# Mutating a nanobody against a DUF4325 domain-containing protein

The target is a DUF4325 domain-containing protein from Bacteroidota, and the sequence used here may be a single domain of it. The binder is a nanobody (VHH) of 122 residues.

Target sequence: MNYIKVSDTISGSFAVATEDGQKIFDLLERSLSDKLKVDLDFEGIHVMTTAFLNAAIGQLYSKFTTVEIKPYLHLIHVADDDKILFKIVTSRAKEYFAQREISDSKSDEALYGKD

Starting nanobody: AVQLQASGGGFVQPGGSLRLSCAASGFTISPYIVGWFRQAPGKEREFVSYISPSGGRTYYEDSVKGRFTISRDNSKNTVYLQMNSLRAEDTATYYCAAVLRFAAPGERSLYWGQGTQVTVSS

Predicted complex (target, then binder):
């Protein structure tokens, strides 16, 4: 079981920069690779953006499936107004990485043909 | 050119007041959350206050609550920080930032302003 406090990790209360999101991603990726449960604590975060969350959370879907993430990643102390940001980021990330795989497959078929 | 410019800093005695301005040029500030931050020499930048796009929600760090007031005038593309009852510990370079909560992929979601110096001393 791992614990990550966002405000301590980014040394601030504004979770808005992609660089700070990357710091969170690096820690989460390590825990998920080891199949360790992790609490990600948003206590003390006053402003959060989709730019930060794309880097921190959305990026996980490039390496892990939903089944590899959901049982292990717990989000705690998320403000009610910020919950929508997670929904937007995770939905876009799942769609983007699934669509990229489908698009790449279709592009290969079009280029080389099935005949 | 896209920029934010913080202005209105200066030298003031304890108990005094200053009004800072954060003016946007090259983009419209109205859809952005605007935050004020400050950085004293040798310290990390710290959050001070923010205001929602409509102005309907504001937030203040405990150390400034009751003394500072953030406001915005979207028609002038400007956000203000009224600082009253200033103390020596408020001495810092003050920065503003414009933040877009729901940026599309590739959309710029963060603009930092250049700072303005506030010095509170006897």
């Amino acid at each position: 079981m791992n614990y990550i406090k966002v405000s301590d990790t980014i040394s601030g209360s504004f979770a808005v920069a992609t660089e700070d999101g990357q710091k969170i991603f690096d820690l989460l990726e390590r825990s998920l690779s080891d199949k360790l449960k992790v609490d990600l604590d948003f206590e003390g975060i006053h402003v959060m953006t989709t730019a930060f969350l794309n880097a921190a959370i959305g990026q996980l879907y490039s390496k892990f499936t939903t089944v590899e993430i959901k049982p292990y990643l717990h989000l705690i102390h998320v403000a009610d107004d910020d919950k929508i940001l997670f929904k937007i980021v995770t939905s876009r990330a799942k769609e983007y990485f699934a669509q990229r795989e489908i698009s790449d497959s279709k592009s290969d078929e079009a280029l080389y043909g099935k005949d | 050119a896209v920029q934010l410019q913080a202005s209105g800093g200066g030298f003031v005695q304890p108990g005094g007041s200053l009004r800072l301005s954060c003016a946007a040029s090259g983009f419209t500030i109205s859809p952005y959350i605007v935050g004020w931050f400050r950085q004293a020499p040798g310290k990390e930048r710290e959050f001070v206050s923010y205001i929602s796009p409509s102005g309907g929600r504001t937030y203040y760090e405990d150390s400034v609550k009751g003394r500072f007031t953030i406001s915005r005038d979207n028609s002038k593309n400007t956000v203000y920080l009224q600082m009253n009852s200033l103390r020596a510990e408020d001495t810092a370079t003050y920065y503003c930032a414009a933040v877009l909560r729901f940026a599309a992929p590739g959309e710029r979601s963060l603009y930092w302003g250049q700072g303005t110096q506030v010095t509170v001393s006897s």

Residues are numbered sequentially along each chain, without an antibody numbering scheme. The site on the target combines loop residues (S11, S13, F14, V16 and H46 through T49) with helical ones (T50, A51, N54, D81, D82, L85, I88 and R92). It offers hydrophobic side chains to pack against, backbone groups for hydrogen bonding, and an acidic pair.

At the start, the nanobody's framework residues F37 and F47 rest against target F14. CDR2 meets target F14, H46, V47 and D81, while CDR3 reaches target V16, T50 and the region from D81 to R92.

All structures and outcomes here come from computation, and none has been measured in the laboratory. Each round makes one mutation in the incumbent, the best nanobody so far.

Round 1. Y59L replaces a CDR2 tyrosine that packs against target H46 and hydrogen bonds to it. With this mutation in the binder, binding is predicted to improve, and Y59L is carried forward. The leucine still lies against target H46, although it cannot make the hydrogen bond. That bond therefore seems dispensable, and a smaller aliphatic side chain may fit better beside the histidine.

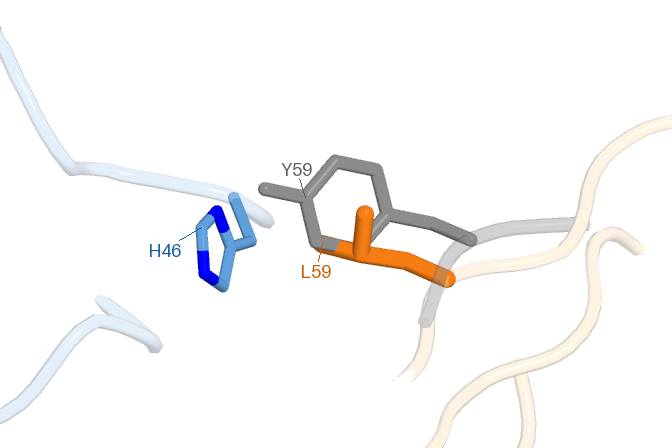
Y59L beside target H46, with the old side chain in gray, the new one in orange and the target in blue. The close-ups each come from a single predicted structure, whose polar contacts are dashed; only those that persist from model to model count as bonds in the text.

Round 2. L100I changes a CDR3 leucine that only grazes target T49. Its predicted effect is to reduce binding relative to the incumbent, so leucine stays. The isoleucine grazes the same residue, and binder R57 gains a salt bridge to target D81, so the contacts do not explain the loss. Isoleucine branches closer to the backbone, which may disturb the shape of the loop.

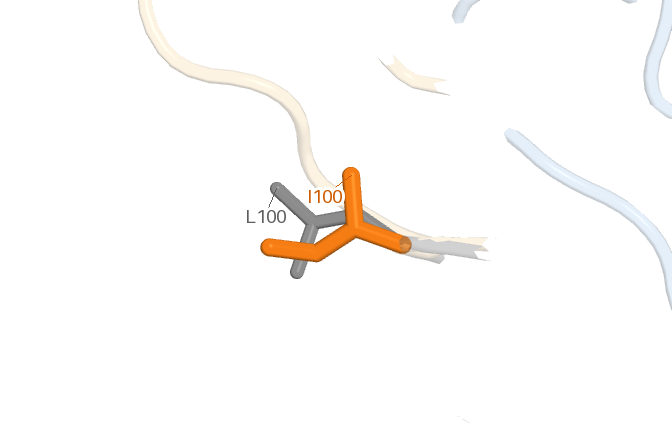
L100I, with no target residue near enough to be drawn.

Round 3. R101F alters a CDR3 arginine that forms a salt bridge with target D82, hydrogen bonds to the backbone of target D81, and uses its own backbone to bond with target T50. Predicted binding deteriorates sharply against the incumbent, and the mutation is dropped. The variant cannot be placed on the target with confidence. A likely reason is that phenylalanine offers the acidic pair neither a positive charge nor a side-chain hydrogen bond donor.

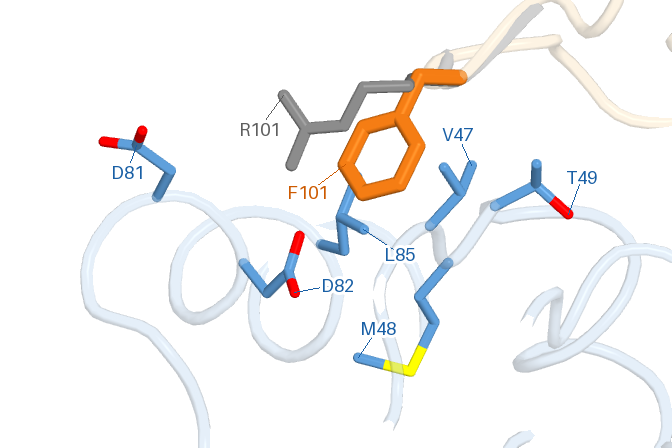
R101F laid onto the earlier design's pose, with target V47, M48, T49, D81, D82 and L85.

Round 4. A103Y puts a large ring in place of a CDR3 alanine whose backbone hydrogen bonds to target T50. If the binder takes this mutation, binding is expected to weaken greatly, so alanine remains. No reliable arrangement of the complex emerges. With the backbone so close to the target, there may be too little room for tyrosine.

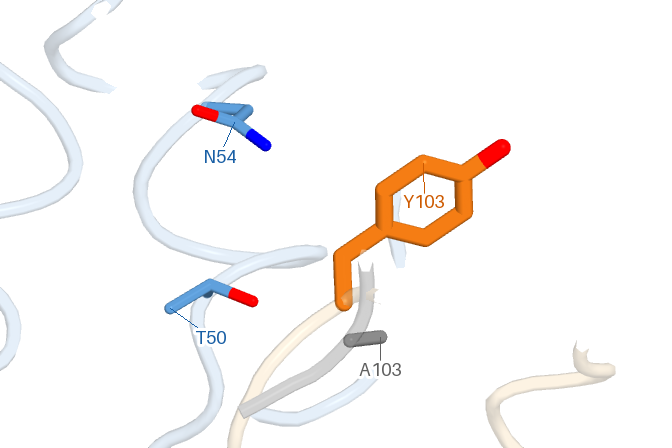
A103Y with target T50 and N54.

Round 5. L100T exchanges the leucine that brushes target T49 for a smaller, polar residue. What this does to modelled binding is reduce it severely, and the incumbent stands. The variant's position on the target is uncertain. Losing so faint a contact hardly accounts for this, which suggests that the leucine helps hold CDR3 in shape.

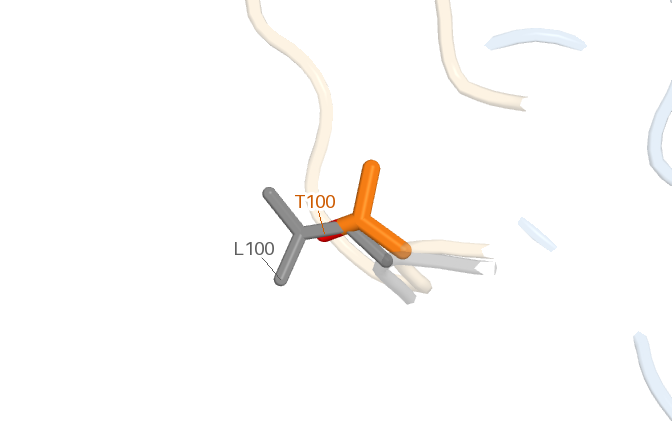
L100T, with no target residue within drawing distance.

Round 6. R101L substitutes an aliphatic side chain for the arginine that bonds to target T50, D81 and D82. Computed binding falls far below the incumbent's, and arginine is retained. There is no trustworthy complex from which to read new contacts. Leucine is less bulky than phenylalanine yet also fares badly, pointing to the missing polar interactions more than to crowding by a ring.

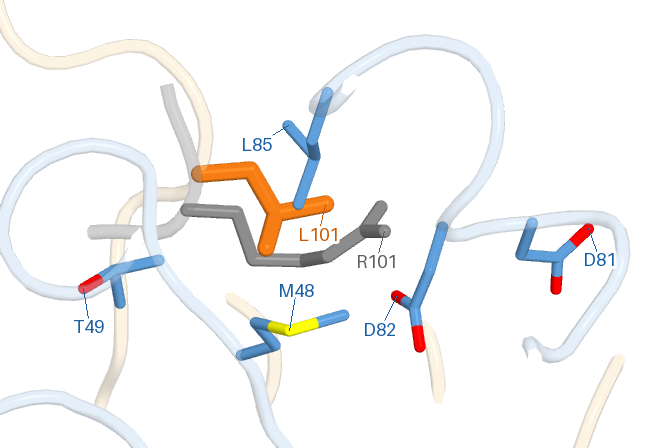
R101L with target M48, T49, D81, D82 and L85.

Round 7. R101S places a short, hydroxyl-bearing side chain where arginine reaches target D81 and D82. With serine here, binding is predicted to be much weaker, and the mutation is set aside. The variant finds no convincing placement. Serine can hydrogen bond, but it is uncharged and probably too short to reach the acidic pair.

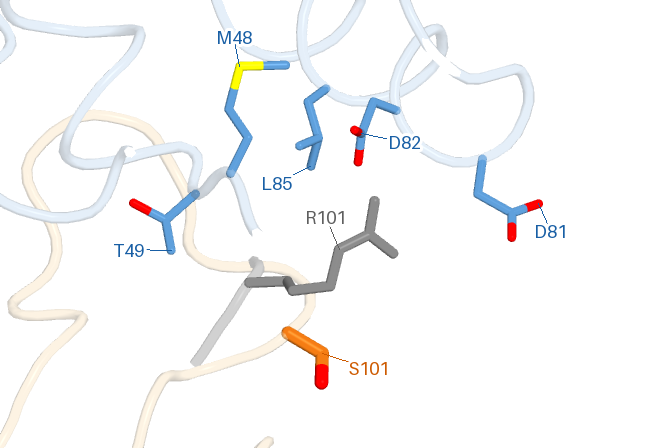
R101S laid onto the earlier design's pose, with target M48, T49, D81, D82 and L85.

Round 8. Y50T shrinks a CDR2 tyrosine that lies against target F14, H46 and V47. The predicted effect is reduced binding, so the incumbent is unchanged. Of those three target residues, threonine reaches only F14. Binder R57 gains a salt bridge to target D81, but this apparently cannot make up for the broad surface of the ring.

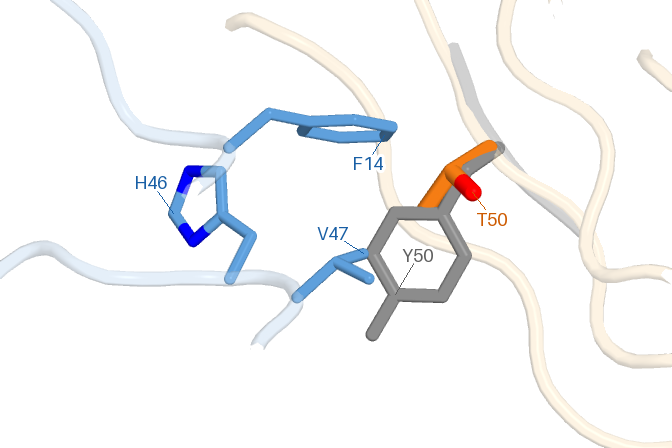
Binder mutation Y50T with target F14, H46 and V47.

Round 9. L100N swaps the leucine at the edge of target T49 for an amide of similar size. Modelled binding drops steeply, and leucine is kept. The bound arrangement is left unresolved. Both polar replacements do worse than isoleucine, so this position probably needs hydrophobic character as well as leucine's shape.

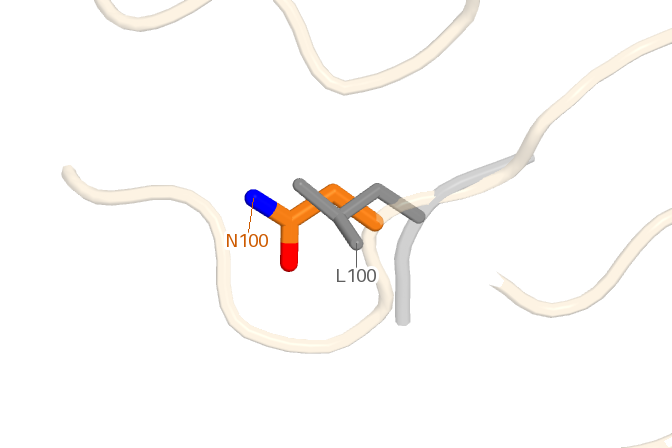
L100N, with no target residue close enough to show.

Round 10. R101H puts an imidazole ring in place of the arginine that engages target T50, D81 and D82. If histidine is introduced, binding is expected to weaken greatly, and the incumbent stays. No dependable structure of the complex results. Histidine is shorter than arginine and mostly uncharged at neutral pH, so all four replacements are consistent with a need for both reach and positive charge.

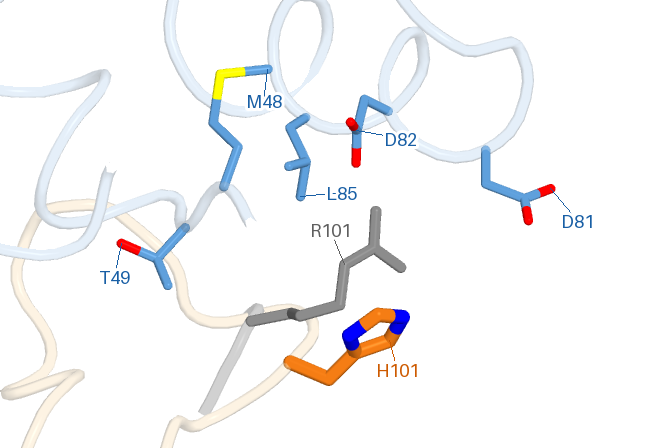
R101H laid onto the earlier design's pose, with target M48, T49, D81, D82 and L85.

Round 11. L110A trims a CDR3 leucine that packs against target V16. The result is a large reduction in predicted binding, and the mutation is discarded. Alanine only just reaches the valine. The leucine probably shields this hydrophobic spot from water, which a lone methyl group does poorly.

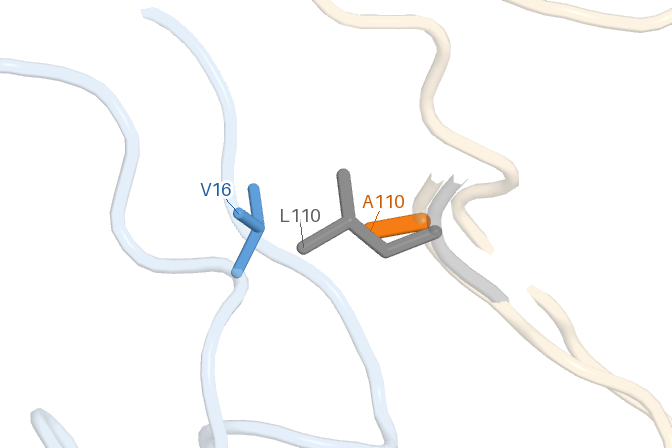
L110A with target V16.

Round 12. A103T adds a hydroxyl and a methyl group to the alanine whose backbone bonds to target T50. Predicted binding improves greatly over the incumbent, and A103T joins Y59L in the design carried forward. Threonine makes the same backbone hydrogen bond, so the contacts alone do not explain the gain. It may fill space near target T50 and A51 that is too tight for tyrosine, or its branched side chain may steady the loop.

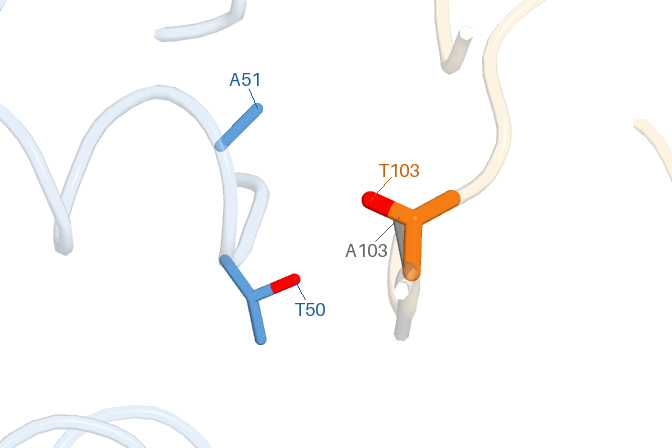
A103T with target T50 and A51.

Round 13. T103G removes the side chain of the new threonine, whose backbone bonds to target T50. With glycine in the binder, binding is predicted to weaken sharply, so threonine stays. The backbone hydrogen bond survives, which implies that it is not sufficient by itself. Glycine offers little packing surface and allows more backbone motion, and either could be costly here.

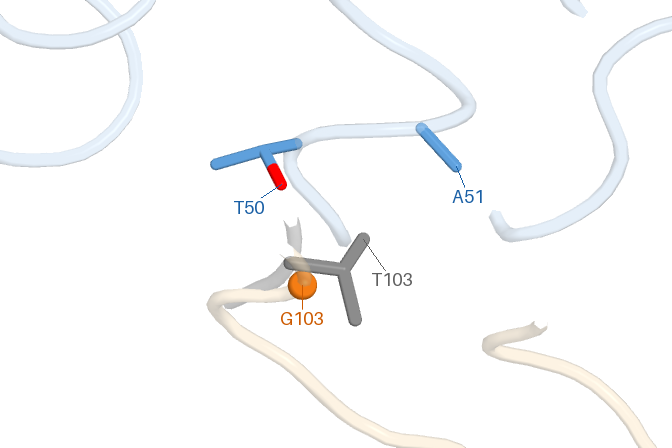
T103G with target T50 and A51.

Round 14. Y50K puts a long, positively charged side chain in place of the tyrosine covering target F14, H46 and V47. What it does to computed binding is lower it, and tyrosine is retained. Lysine touches all three residues and adds a hydrogen bond to the backbone of target H46, while the backbone of binder T103 gains one to target R92. The loss is not evident from these contacts. As with threonine at this position, the flat, rigid surface of the ring may be what is missing.

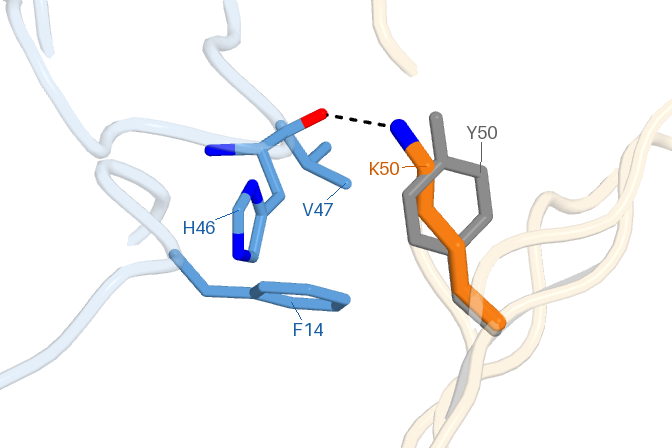
Y50K with target F14, H46 and V47.

Round 15. I33P replaces a CDR1 isoleucine that rests on target V47. Modelled binding deteriorates severely against the incumbent, and the mutation is dropped. The nanobody can no longer be positioned reliably. Proline restricts the backbone and lacks an amide hydrogen, so it may distort the local structure as well as give up isoleucine's packing. This one mutation cannot separate the two effects.

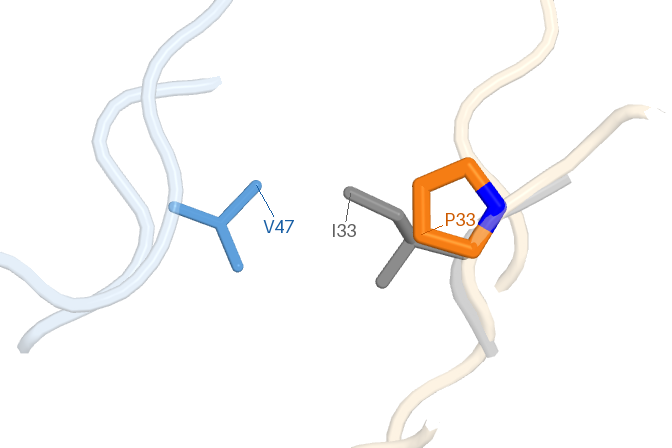
I33P laid onto the earlier design's pose, with target V47.

Round 16. L59F puts an aromatic ring where leucine packs against target H46. If the binder carries phenylalanine here, binding is expected to weaken, so leucine remains. The ring still contacts the histidine, and the backbone of binder T103 gains a hydrogen bond to target R92. Nothing in those contacts explains the decline, but it agrees with round 1 in suggesting that leucine fits better than a ring.

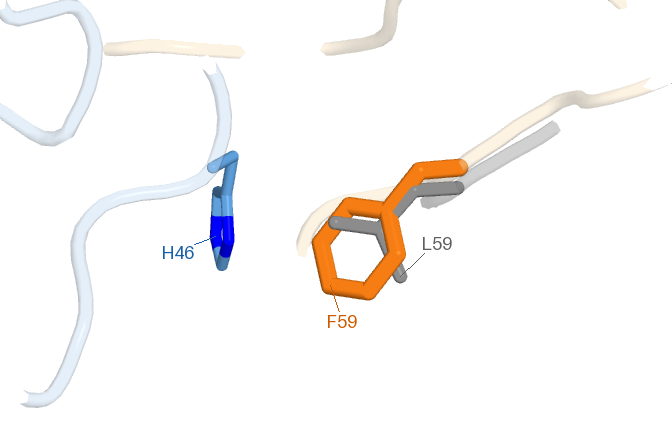
L59F with target H46.

Round 17. F102Y adds a hydroxyl to a CDR3 phenylalanine that lies on target L85 and I88. This does essentially nothing to predicted binding, and the incumbent is kept. Tyrosine preserves both contacts, binder R101 gains packing against target L85, and the backbone of binder T103 bonds to target R92. The ring common to both residues probably does the work on this hydrophobic helical surface.

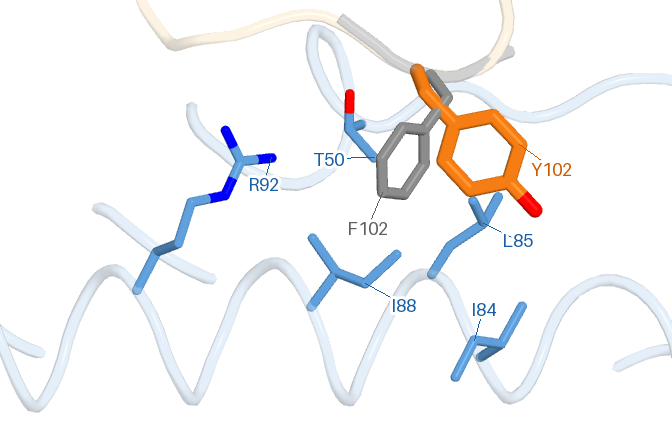
F102Y with target T50, I84, L85, I88 and R92.

Round 18. L59Y restores the original tyrosine in place of the leucine against target H46, now with binder T103 present. Predicted binding falls far below the incumbent's, and leucine stays. Tyrosine packs against the histidine without the hydrogen bond it made at the start. Binder V99 loses its contact with target F14, while the backbone of binder T103 gains a bond to target R92. The larger side chain may shift the neighboring packing, and leucine is preferred with either alanine or threonine at binder position 103.

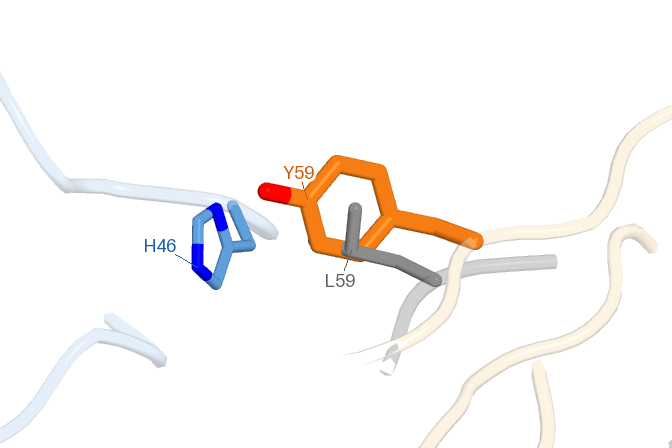
L59Y with target H46.

The best design overall carries Y59L and A103T. It is predicted to bind far better than the starting nanobody, and its interface is modelled with confidence.

Final nanobody: AVQLQASGGGFVQPGGSLRLSCAASGFTISPYIVGWFRQAPGKEREFVSYISPSGGRTLYEDSVKGRFTISRDNSKNTVYLQMNSLRAEDTATYYCAAVLRFTAPGERSLYWGQGTQVTVSS

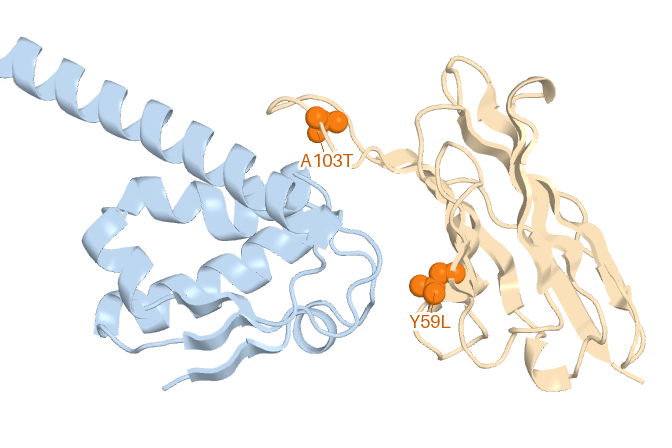
The whole final complex, with the target in pale blue, the binder in pale orange and the side chains changed by Y59L and A103T as orange spheres.

The predictions favor a binder that combines a charged anchor with closely fitted hydrophobic packing. The anchor is arginine at binder position 101, which reaches target D81 and D82 while its backbone pairs with target T50. Beside it, position 100 favors leucine, probably to support the loop, and position 102 accepts phenylalanine or tyrosine against target L85 and I88. Binder position 103 does best with threonine, whose size falls between alanine and tyrosine.

Along the target's loops, the favored binder residues are tyrosine at 50 across target F14, H46 and V47, leucine at 59 against target H46, and leucine at 110 against target V16. Binder I33 adds packing on target V47. Binder F37, F47 and V99 gather around target F14, and binder R57 pairs with target D81, although no round tests these four.

The changes to avoid in the binder, according to the predictions, are losing the long, charged side chain at 101, polar or beta-branched residues at 100, glycine or a large ring at 103, an aromatic residue at 59, removing the ring at 50, shortening 110, and proline at 33. An extra hydrogen bond or salt bridge is a poor guide by itself, since several variants gain one and are still predicted to bind more weakly.